The target is a DUF4174 domain-containing protein from Microbulbifer: MKSLVFTTLCLLLAQAGNAEDEGMENLSPLQWQNRILLVRSPKAAPDAEHQLRAAETAISERHLLWFLITAEGIRTNHAGTVSKQFTPNILERYFADQGTNVVLIGKDGGVKARARSLDLEAIFSLIDSMPMRREEMRRQAE

The starting binder is a nanobody, numbered sequentially along its chain: EVQLVESGGGVVQPGGSLRLSCVASRILVSESSFAWYRQTPGNQRDWLATILRDGGIFYADSVKGRFTVSRDNAKNTVYLQMNSLRPEDTALYYCRDANRRYWGQGTLVTVSS

Here is the predicted structure of the unmutated complex.
């Protein structure tokens, strides 16, 4: 009897969740939680995705979420869903008037760097120079 | 003072094609990024495609392979070529200047038997 009630409730919740495009529409929910790395690829981006996934530990230590925006769709280490509004909002806000392919956004929501190509070591060095990152490392050592 | 005027909408049978035009005034289409959206009554506008100033092009999954966005700088026009049209493509179609965040007035597309 308890299992039937839980099963029925799960089906109703699943139907409601499936019917809506409620995922993240922009970067605002991530402010003060994560640094953001946006990477626009002009074509397929297998090398960029491989670099990002290979650096998982260094990325996670810096609270960095990455979004690889390609003609074939979005690739990301963000666990949540993105809505169908996400791509156009990101393109409009960060890529509409700039010829760059990489954008680093701080936890405060501000753009910290733009580049034509992905250089993760340069990105990590820049993050590590920021006062908030240095304070995070101090707090972790305590 | 920027104006965007969409045209080319109409009634078409399923499987048919239409080409929508977005004519800009007081700006050059070569100097902005543009997007196409559509809207049905009571719903939010759905993004369809973006063509960036540098030529990068992105499509929503629902139209990928059927719709093509392009620009013609000589005519100061952005196009949306719509092929293999379906009844669910029935909507008011809008052009948007993504840099200025400005909307056109829309053109109606009806796909029905």
């Amino acid at each position: 009897m308890k299992s039937l009630v839980f099963t029925t409730l799960c089906l109703l919740l699943a139907q409601a969740g499936n019917a809506e495009d409620e995922g993240m529409e922009n970067l605002s929910p991530l402010q003060w939680q994560n640094r953001i790395l946006l990477v626009r690829s002009p074509k397929a981006a297998p090398d960029a995705e491989h670099q990002l996934r290979a650096a998982e530990t260094a990325i996670s230590e810096r609270h960095l979420l990455w979004f690889l925006i390609t003609a074939e769709g979005i690739r990301t280490n963000h666990a949540g869903t993105v809505s169908k509004q996400f791509t156009p909002n990101i393109l409009e806000r960060y890529f509409a008037d700039q010829g760059t392919n990489v954008v680093l956004i701080g936890k405060d929501g501000g753009v910290k760097a733009r580049a034509r190509s992905l250089d993760l070591e340069a990105i990590f060095s820049l993050i590590d120079s920021m006062p908030m990152r240095r304070e995070e490392m101090r707090r972790q050592a305590e | 003072e920027v104006q965007l005027v969409e045209s080319g909408g109409g009634v078409v049978q399923p499987g048919g094609s239409l080409r929508l035009s977005c004519v800009a005034s007081r700006i050059l289409v070569s100097e902005s990024s543009f997007a196409w959206y559509r809207q049905t009554p009571g719903n939010q506008r759905d993004w369809l495609a973006t063509i960036l100033r540098d030529g990068g092009i992105f499509y929503a999954d629902s139209v990928k392979g059927r719709f093509t966005v392009s620009r013609d700088n000589a005519k100061n026009t952005v196009y949306l070529q719509m092929n293999s049209l379906r009844p669910e493509d029935t909507a008011l179609y809008y052009c948007r200047d993504a840099n200025r965040r400005y909307w056109g007035q829309g053109t109606l597309v009806t796909v029905s038997s």

All structures and binding effects here are computed, and only experiments could confirm them.

What does S33D do in the binder's CDR1? It is predicted to weaken binding greatly. S33 rests against target A96 and hydrogen-bonds to its backbone, whereas the variant yields no reliable complex. A charged side chain may be hard to accommodate so close to that backbone.

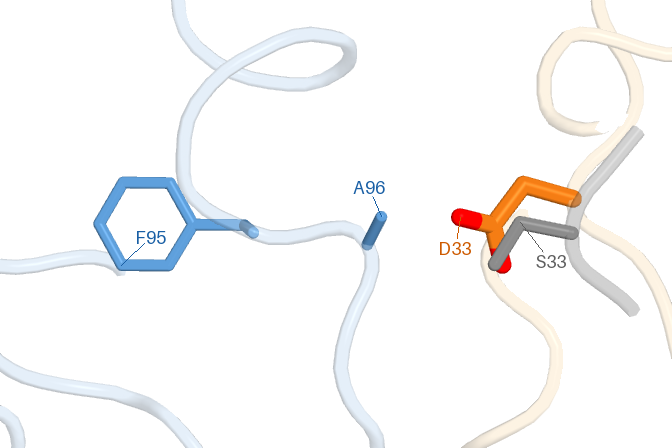
S33D near target F95 and A96, with the old side chain gray, the new one orange and target residues blue. Here and below, any dashes link polar atoms that lie close in one sampled model; a bond that most other predictions lack is treated as absent in the text.

How does D54S fare in CDR2? It ranks far worse than the starting design. D54 forms a salt bridge with target R40, but the serine variant cannot be placed with confidence, so the cause of the drop is uncertain.

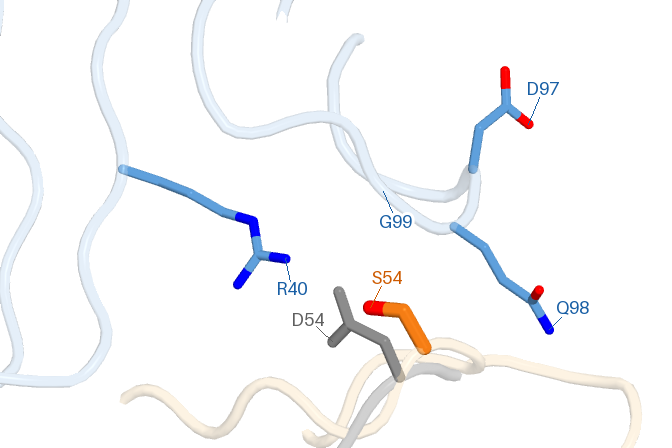
D54S near target R40, D97, Q98 and G99.

What happens when F58Y in CDR2 joins N99F in CDR3? The pair is expected to help and becomes the current lead. Y58 keeps the ring's contacts with target R40, I69, T70 and L91 and adds a hydrogen bond to R40. F99 touches target A96 without asparagine's backbone hydrogen bond, and binder A98 eases away from target E92. This step cannot separate the two substitutions.

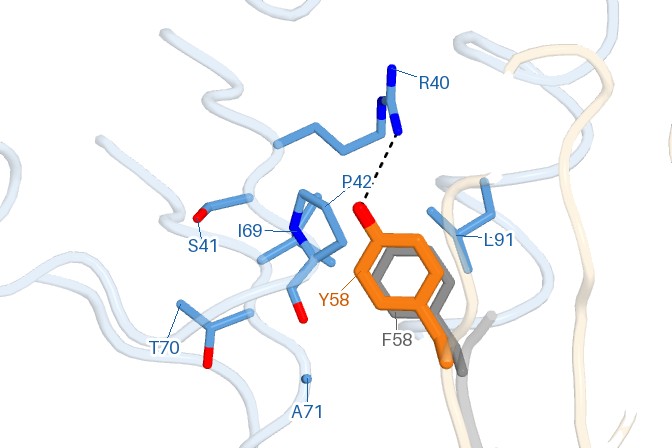
F58Y among target R40, I69, T70 and L91.

What follows from Y58R? Predicted binding becomes much weaker, and no dependable pose emerges. Arginine removes the ring lying against target I69 and L91 and would bring positive charge near target R40; either could be responsible.

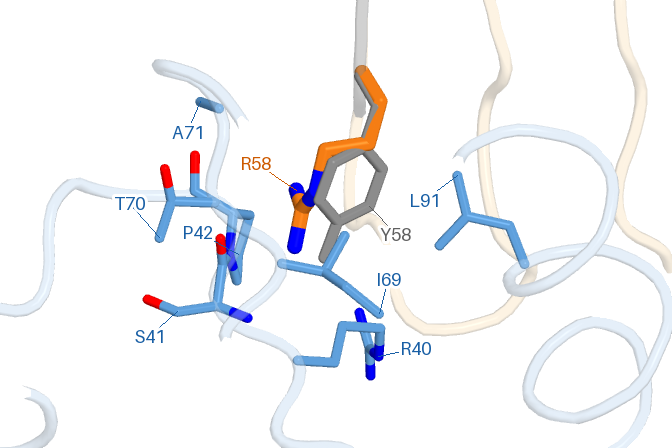
Y58R overlaid on the earlier pose, near target R40, I69 and L91.

How does A98L affect CDR3's fit? The variant ranks better and is carried forward. Alanine only grazes target E92 and A96, while leucine settles against both. Its longer nonpolar side chain probably fills spare room, outweighing the lost contact between binder R101 and target E92.

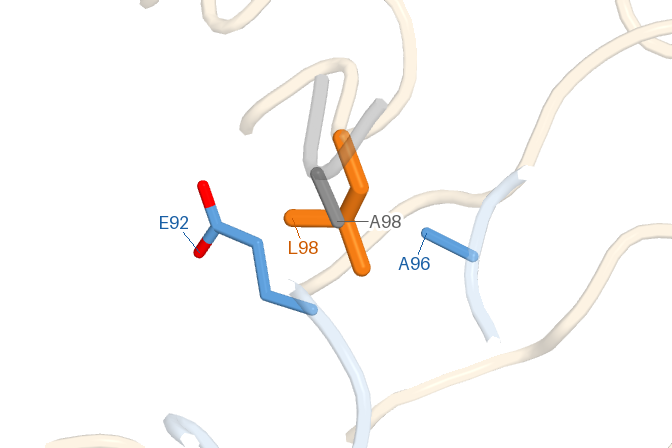
A98L beside target E92 and A96.

What about S33N together with L98F? This step is expected to hurt considerably. N33 keeps the hydrogen bond to target A96's backbone, but neither new residue packs against A96, and F98 retains only target E92. Binder L52 and F99 also lose target F95 and D97, respectively. The larger side chains may disturb a close fit, though their shares are unknown.

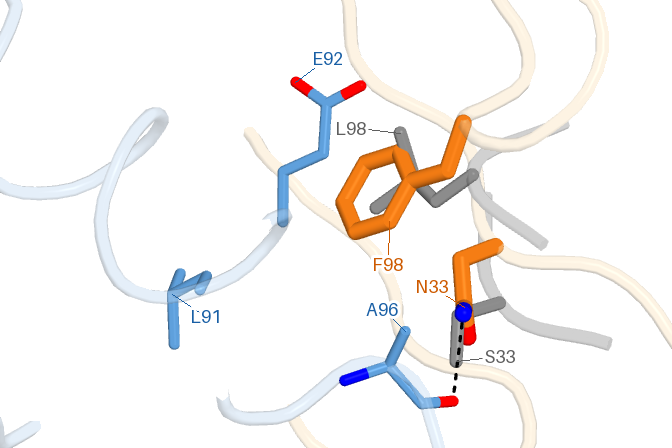
S33N and L98F with target L91, E92 and A96.

Where does L52P in CDR2, combined with F99I, rank? Far worse than the current lead. Leucine lies against target R40 and F95, whereas proline scarcely reaches R40. Binder residue 99, which touches target D97 in the current lead, shifts to target A96 as binder L98 loses it. A new backbone hydrogen bond from binder G55 to target R40 apparently cannot compensate.

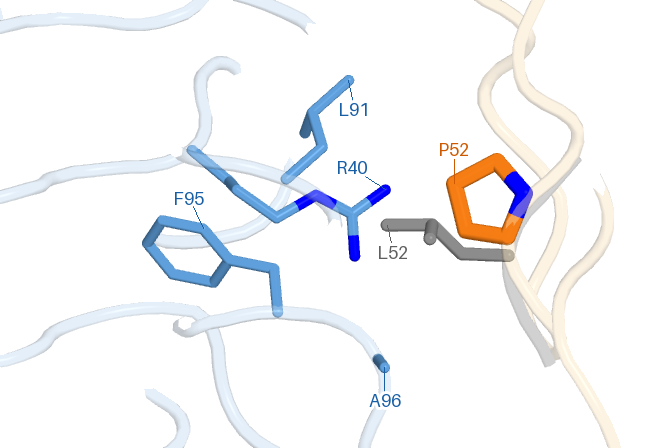
L52P near target R40, L91, F95 and A96.

Does D54G change the prediction? It ranks about the same, so the current lead keeps D54. Glycine gives up the salt bridge to target R40 and makes no lasting contact. The bridge therefore seems dispensable here, and the contacts do not explain why serine fared so poorly in the starting design.

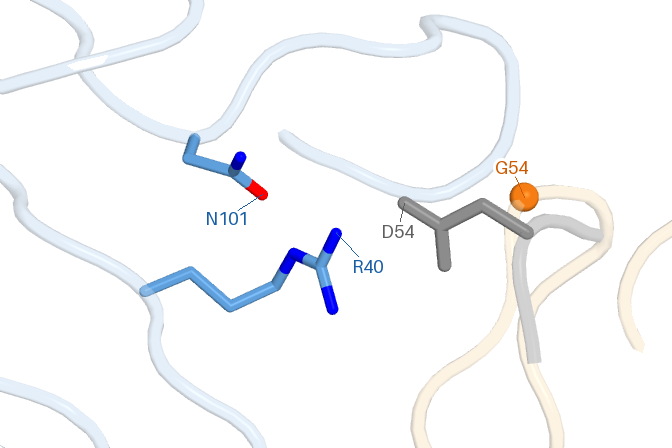
D54G with target R40 and N101.

What comes of pairing I57E with Y58I in CDR2? Binding is predicted to weaken sharply, with no trustworthy model of the complex. I57 only brushes target P42 and A71, while Y58 hydrogen-bonds to target R40 and covers a patch including I69, T70 and L91. Losing the ring is a plausible cause, but the glutamate may contribute.

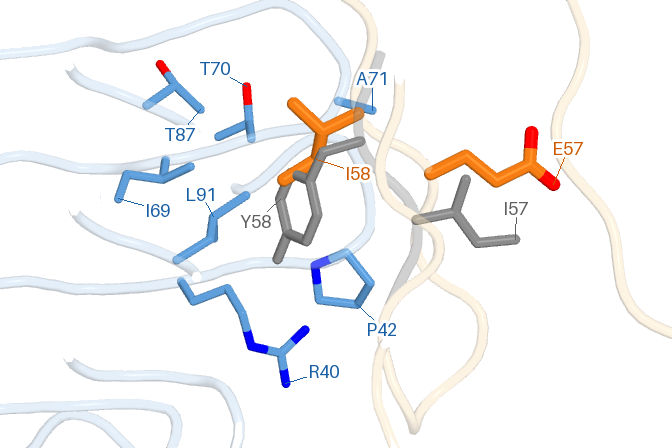
I57E and Y58I near target R40, P42, I69, A71 and L91.

How does G56I play out in the same loop? Predicted binding is essentially unchanged, and the substitution is not kept. Isoleucine leans on target P42, which glycine hardly reaches. Binder Y58 gains contact with target A71 and trades its hydrogen bond to target R40 for one to the S41 backbone, so gains and losses may cancel.

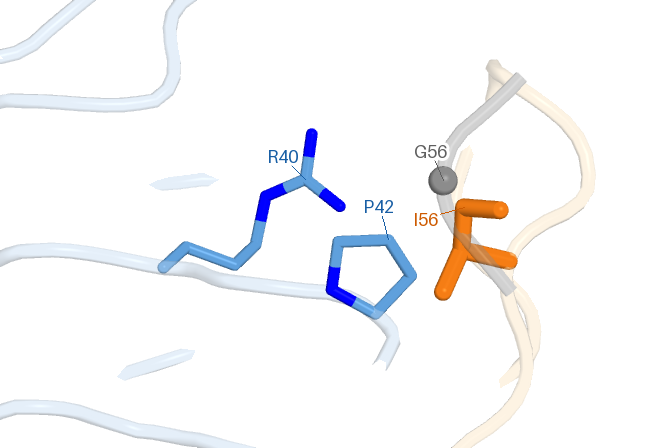
G56I beside target R40 and P42.

What is the effect of L52N? It ranks far worse, and its placement on the target is uncertain. Asparagine is close to leucine in size but polar, which suggests that the spot between target R40 and F95 favors a nonpolar side chain with leucine's reach.

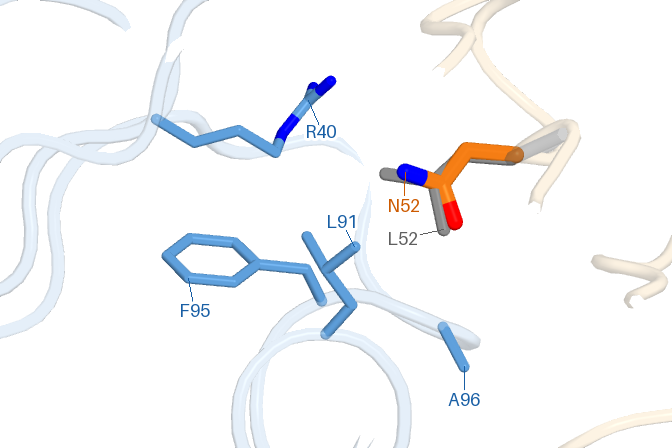
L52N overlaid on the earlier pose, near target R40 and F95.

How does S33V compare with the current lead? It is expected to hurt badly, and no convincing complex results. Valine lacks the hydroxyl that lets serine hydrogen-bond to target A96's backbone, and its branching may crowd the site.

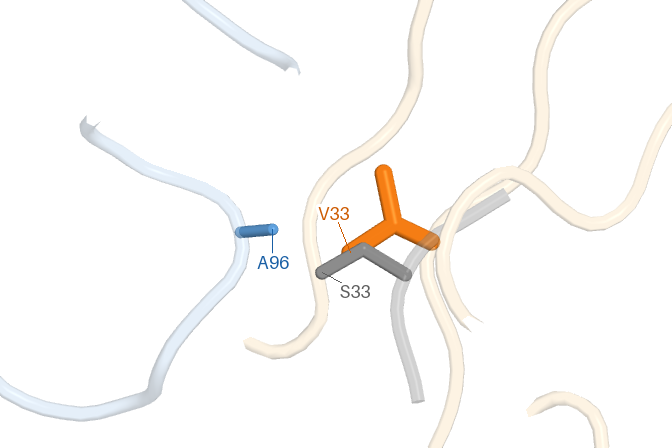
S33V beside target A96.

What do I57K and L98A do together? They are predicted to weaken binding substantially. Lysine, like isoleucine, only skims target P42 and A71, while alanine surrenders leucine's packing against target E92 and A96. Undoing the earlier A98L gain probably explains part of the drop; the contacts reveal no cost for lysine, though it may have one.

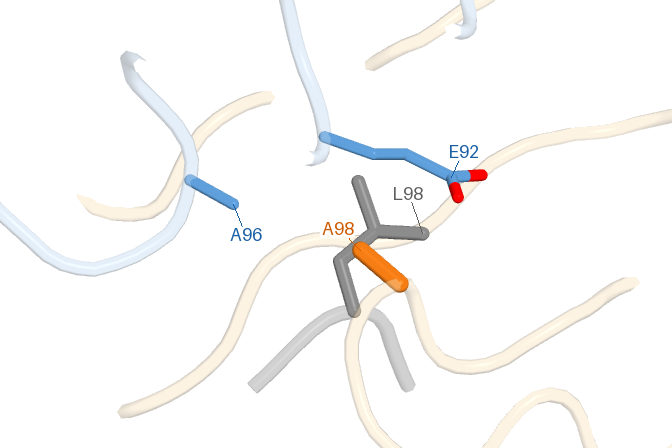
L98A with target E92 and A96.

What does G56D bring? It is predicted to strengthen binding, giving a new current lead. Where glycine made almost no contact, aspartate forms salt bridges with target R40 and K43 and rests against K43. Matching this positive patch seems to outweigh binder Y58's lost packing against R40.

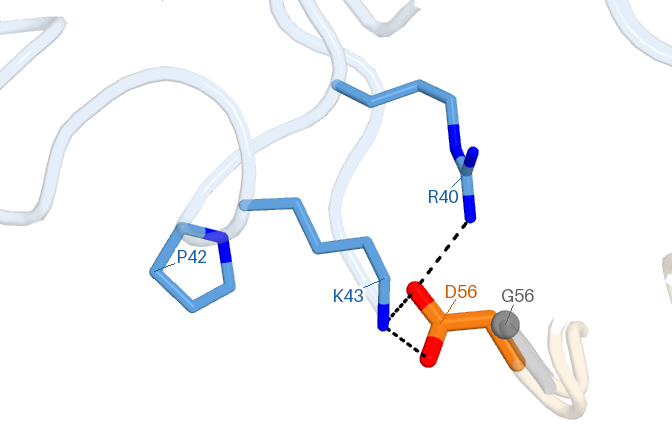
G56D near target R40, P42 and K43.

How is S33W received? The variant ranks far worse and has no reliable pose. Tryptophan is probably too bulky for the space where serine sits against target A96 and bonds to its backbone.

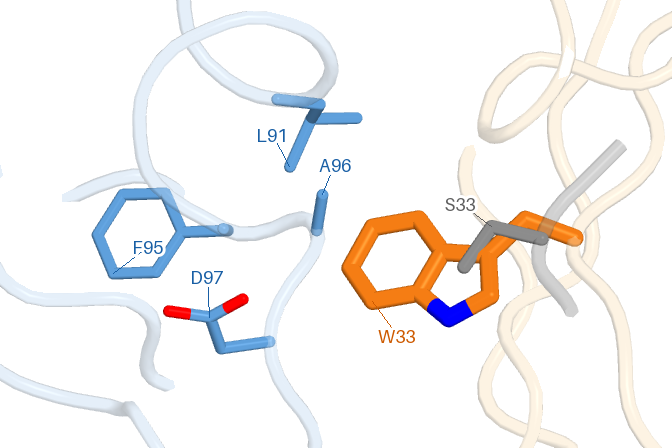
S33W among target L91, F95, A96 and D97.

What happens with F99P? The substitution is expected to help, and it joins the current lead. Phenylalanine touches target D97, whereas proline fits against both A96 and D97. Proline also restricts the backbone, which may steady CDR3 in a suitable shape.

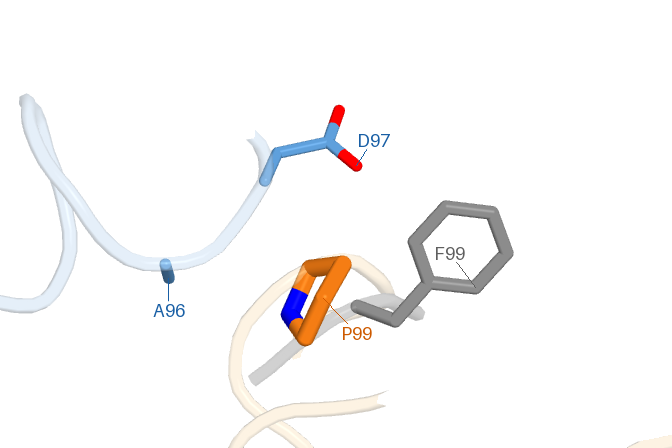
F99P beside target A96 and D97.

How does the reversion Y58F rank? About level with the current lead, which retains tyrosine. The ring still covers target I69, T70 and L91, although target R40 loses both the hydrogen bond and its contact with binder L52. The hydroxyl thus seems to matter little, hinting that N99F contributed to the earlier paired gain, albeit in a different background.

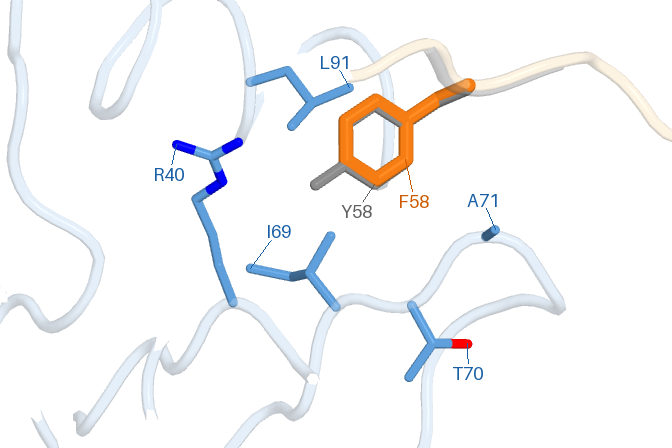
Y58F near target R40, I69, T70 and L91.

What does Y58M do? It is predicted to weaken binding and is set aside. Methionine keeps target I69 and L91 and reaches T87, but loses T70 and the hydrogen bond to R40. Binder L52 and L98 also slip off target R40 and A96, respectively. A flexible chain may support this interface less well than a flat ring.

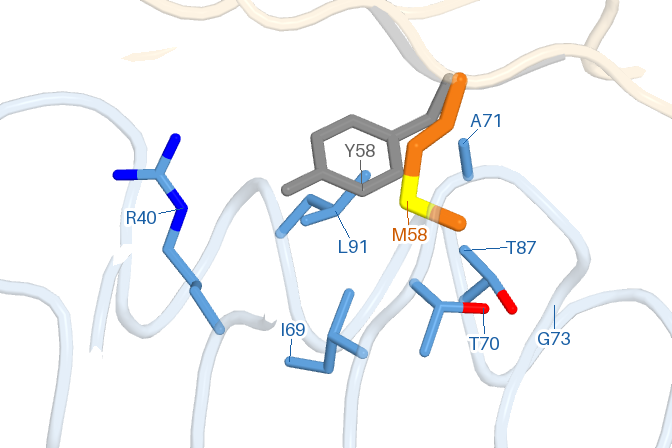
Y58M among target R40, I69, T70, T87 and L91.

The best design overall carries G56D, F58Y, A98L and N99P, ranks far better than the start and has a confidently modelled interface: EVQLVESGGGVVQPGGSLRLSCVASRILVSESSFAWYRQTPGNQRDWLATILRDGDIYYADSVKGRFTVSRDNAKNTVYLQMNSLRPEDTALYYCRDLPRRYWGQGTLVTVSS

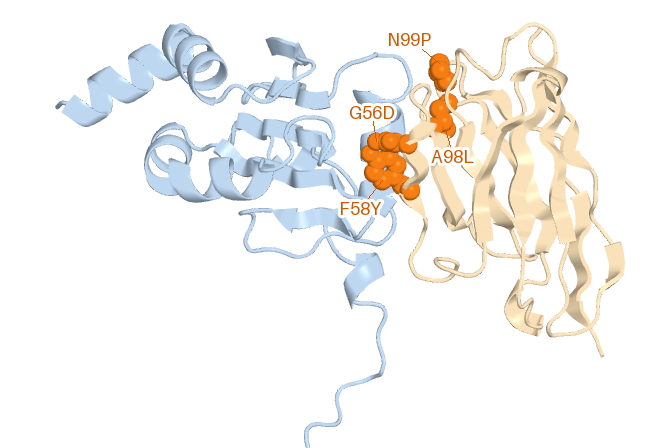
The final complex, with the target pale blue, the binder pale orange and side chains that differ from the start as orange spheres.

What, then, does this target want from a binder? In CDR2, the predictions favor an aromatic ring at 58, tyrosine or phenylalanine, over target I69, T70 and L91. They also favor leucine at 52 against target R40 and F95, and aspartate at 56 to pair with target R40 and K43. Around target A96, they prefer a small hydrogen-bonding serine at binder position 33, leucine at 98 and proline at 99.

Other modelled contacts remain untested by substitution. Binder W47 lies against target T87 and P88, binder T50 meets target L91, binder K64 hydrogen-bonds to target A71's backbone, and binder R96 and R101 form salt bridges with target E92.

On the binder, the predictions argue against larger or charged replacements for S33, asparagine at 52, and giving up the ring at 58. Position 54 calls for care, since glycine is tolerated in one background and serine is costly in another. Proline at 52, phenylalanine at 98 and charges at 57 appear only in poorly ranked pairs, so the case against each is less certain.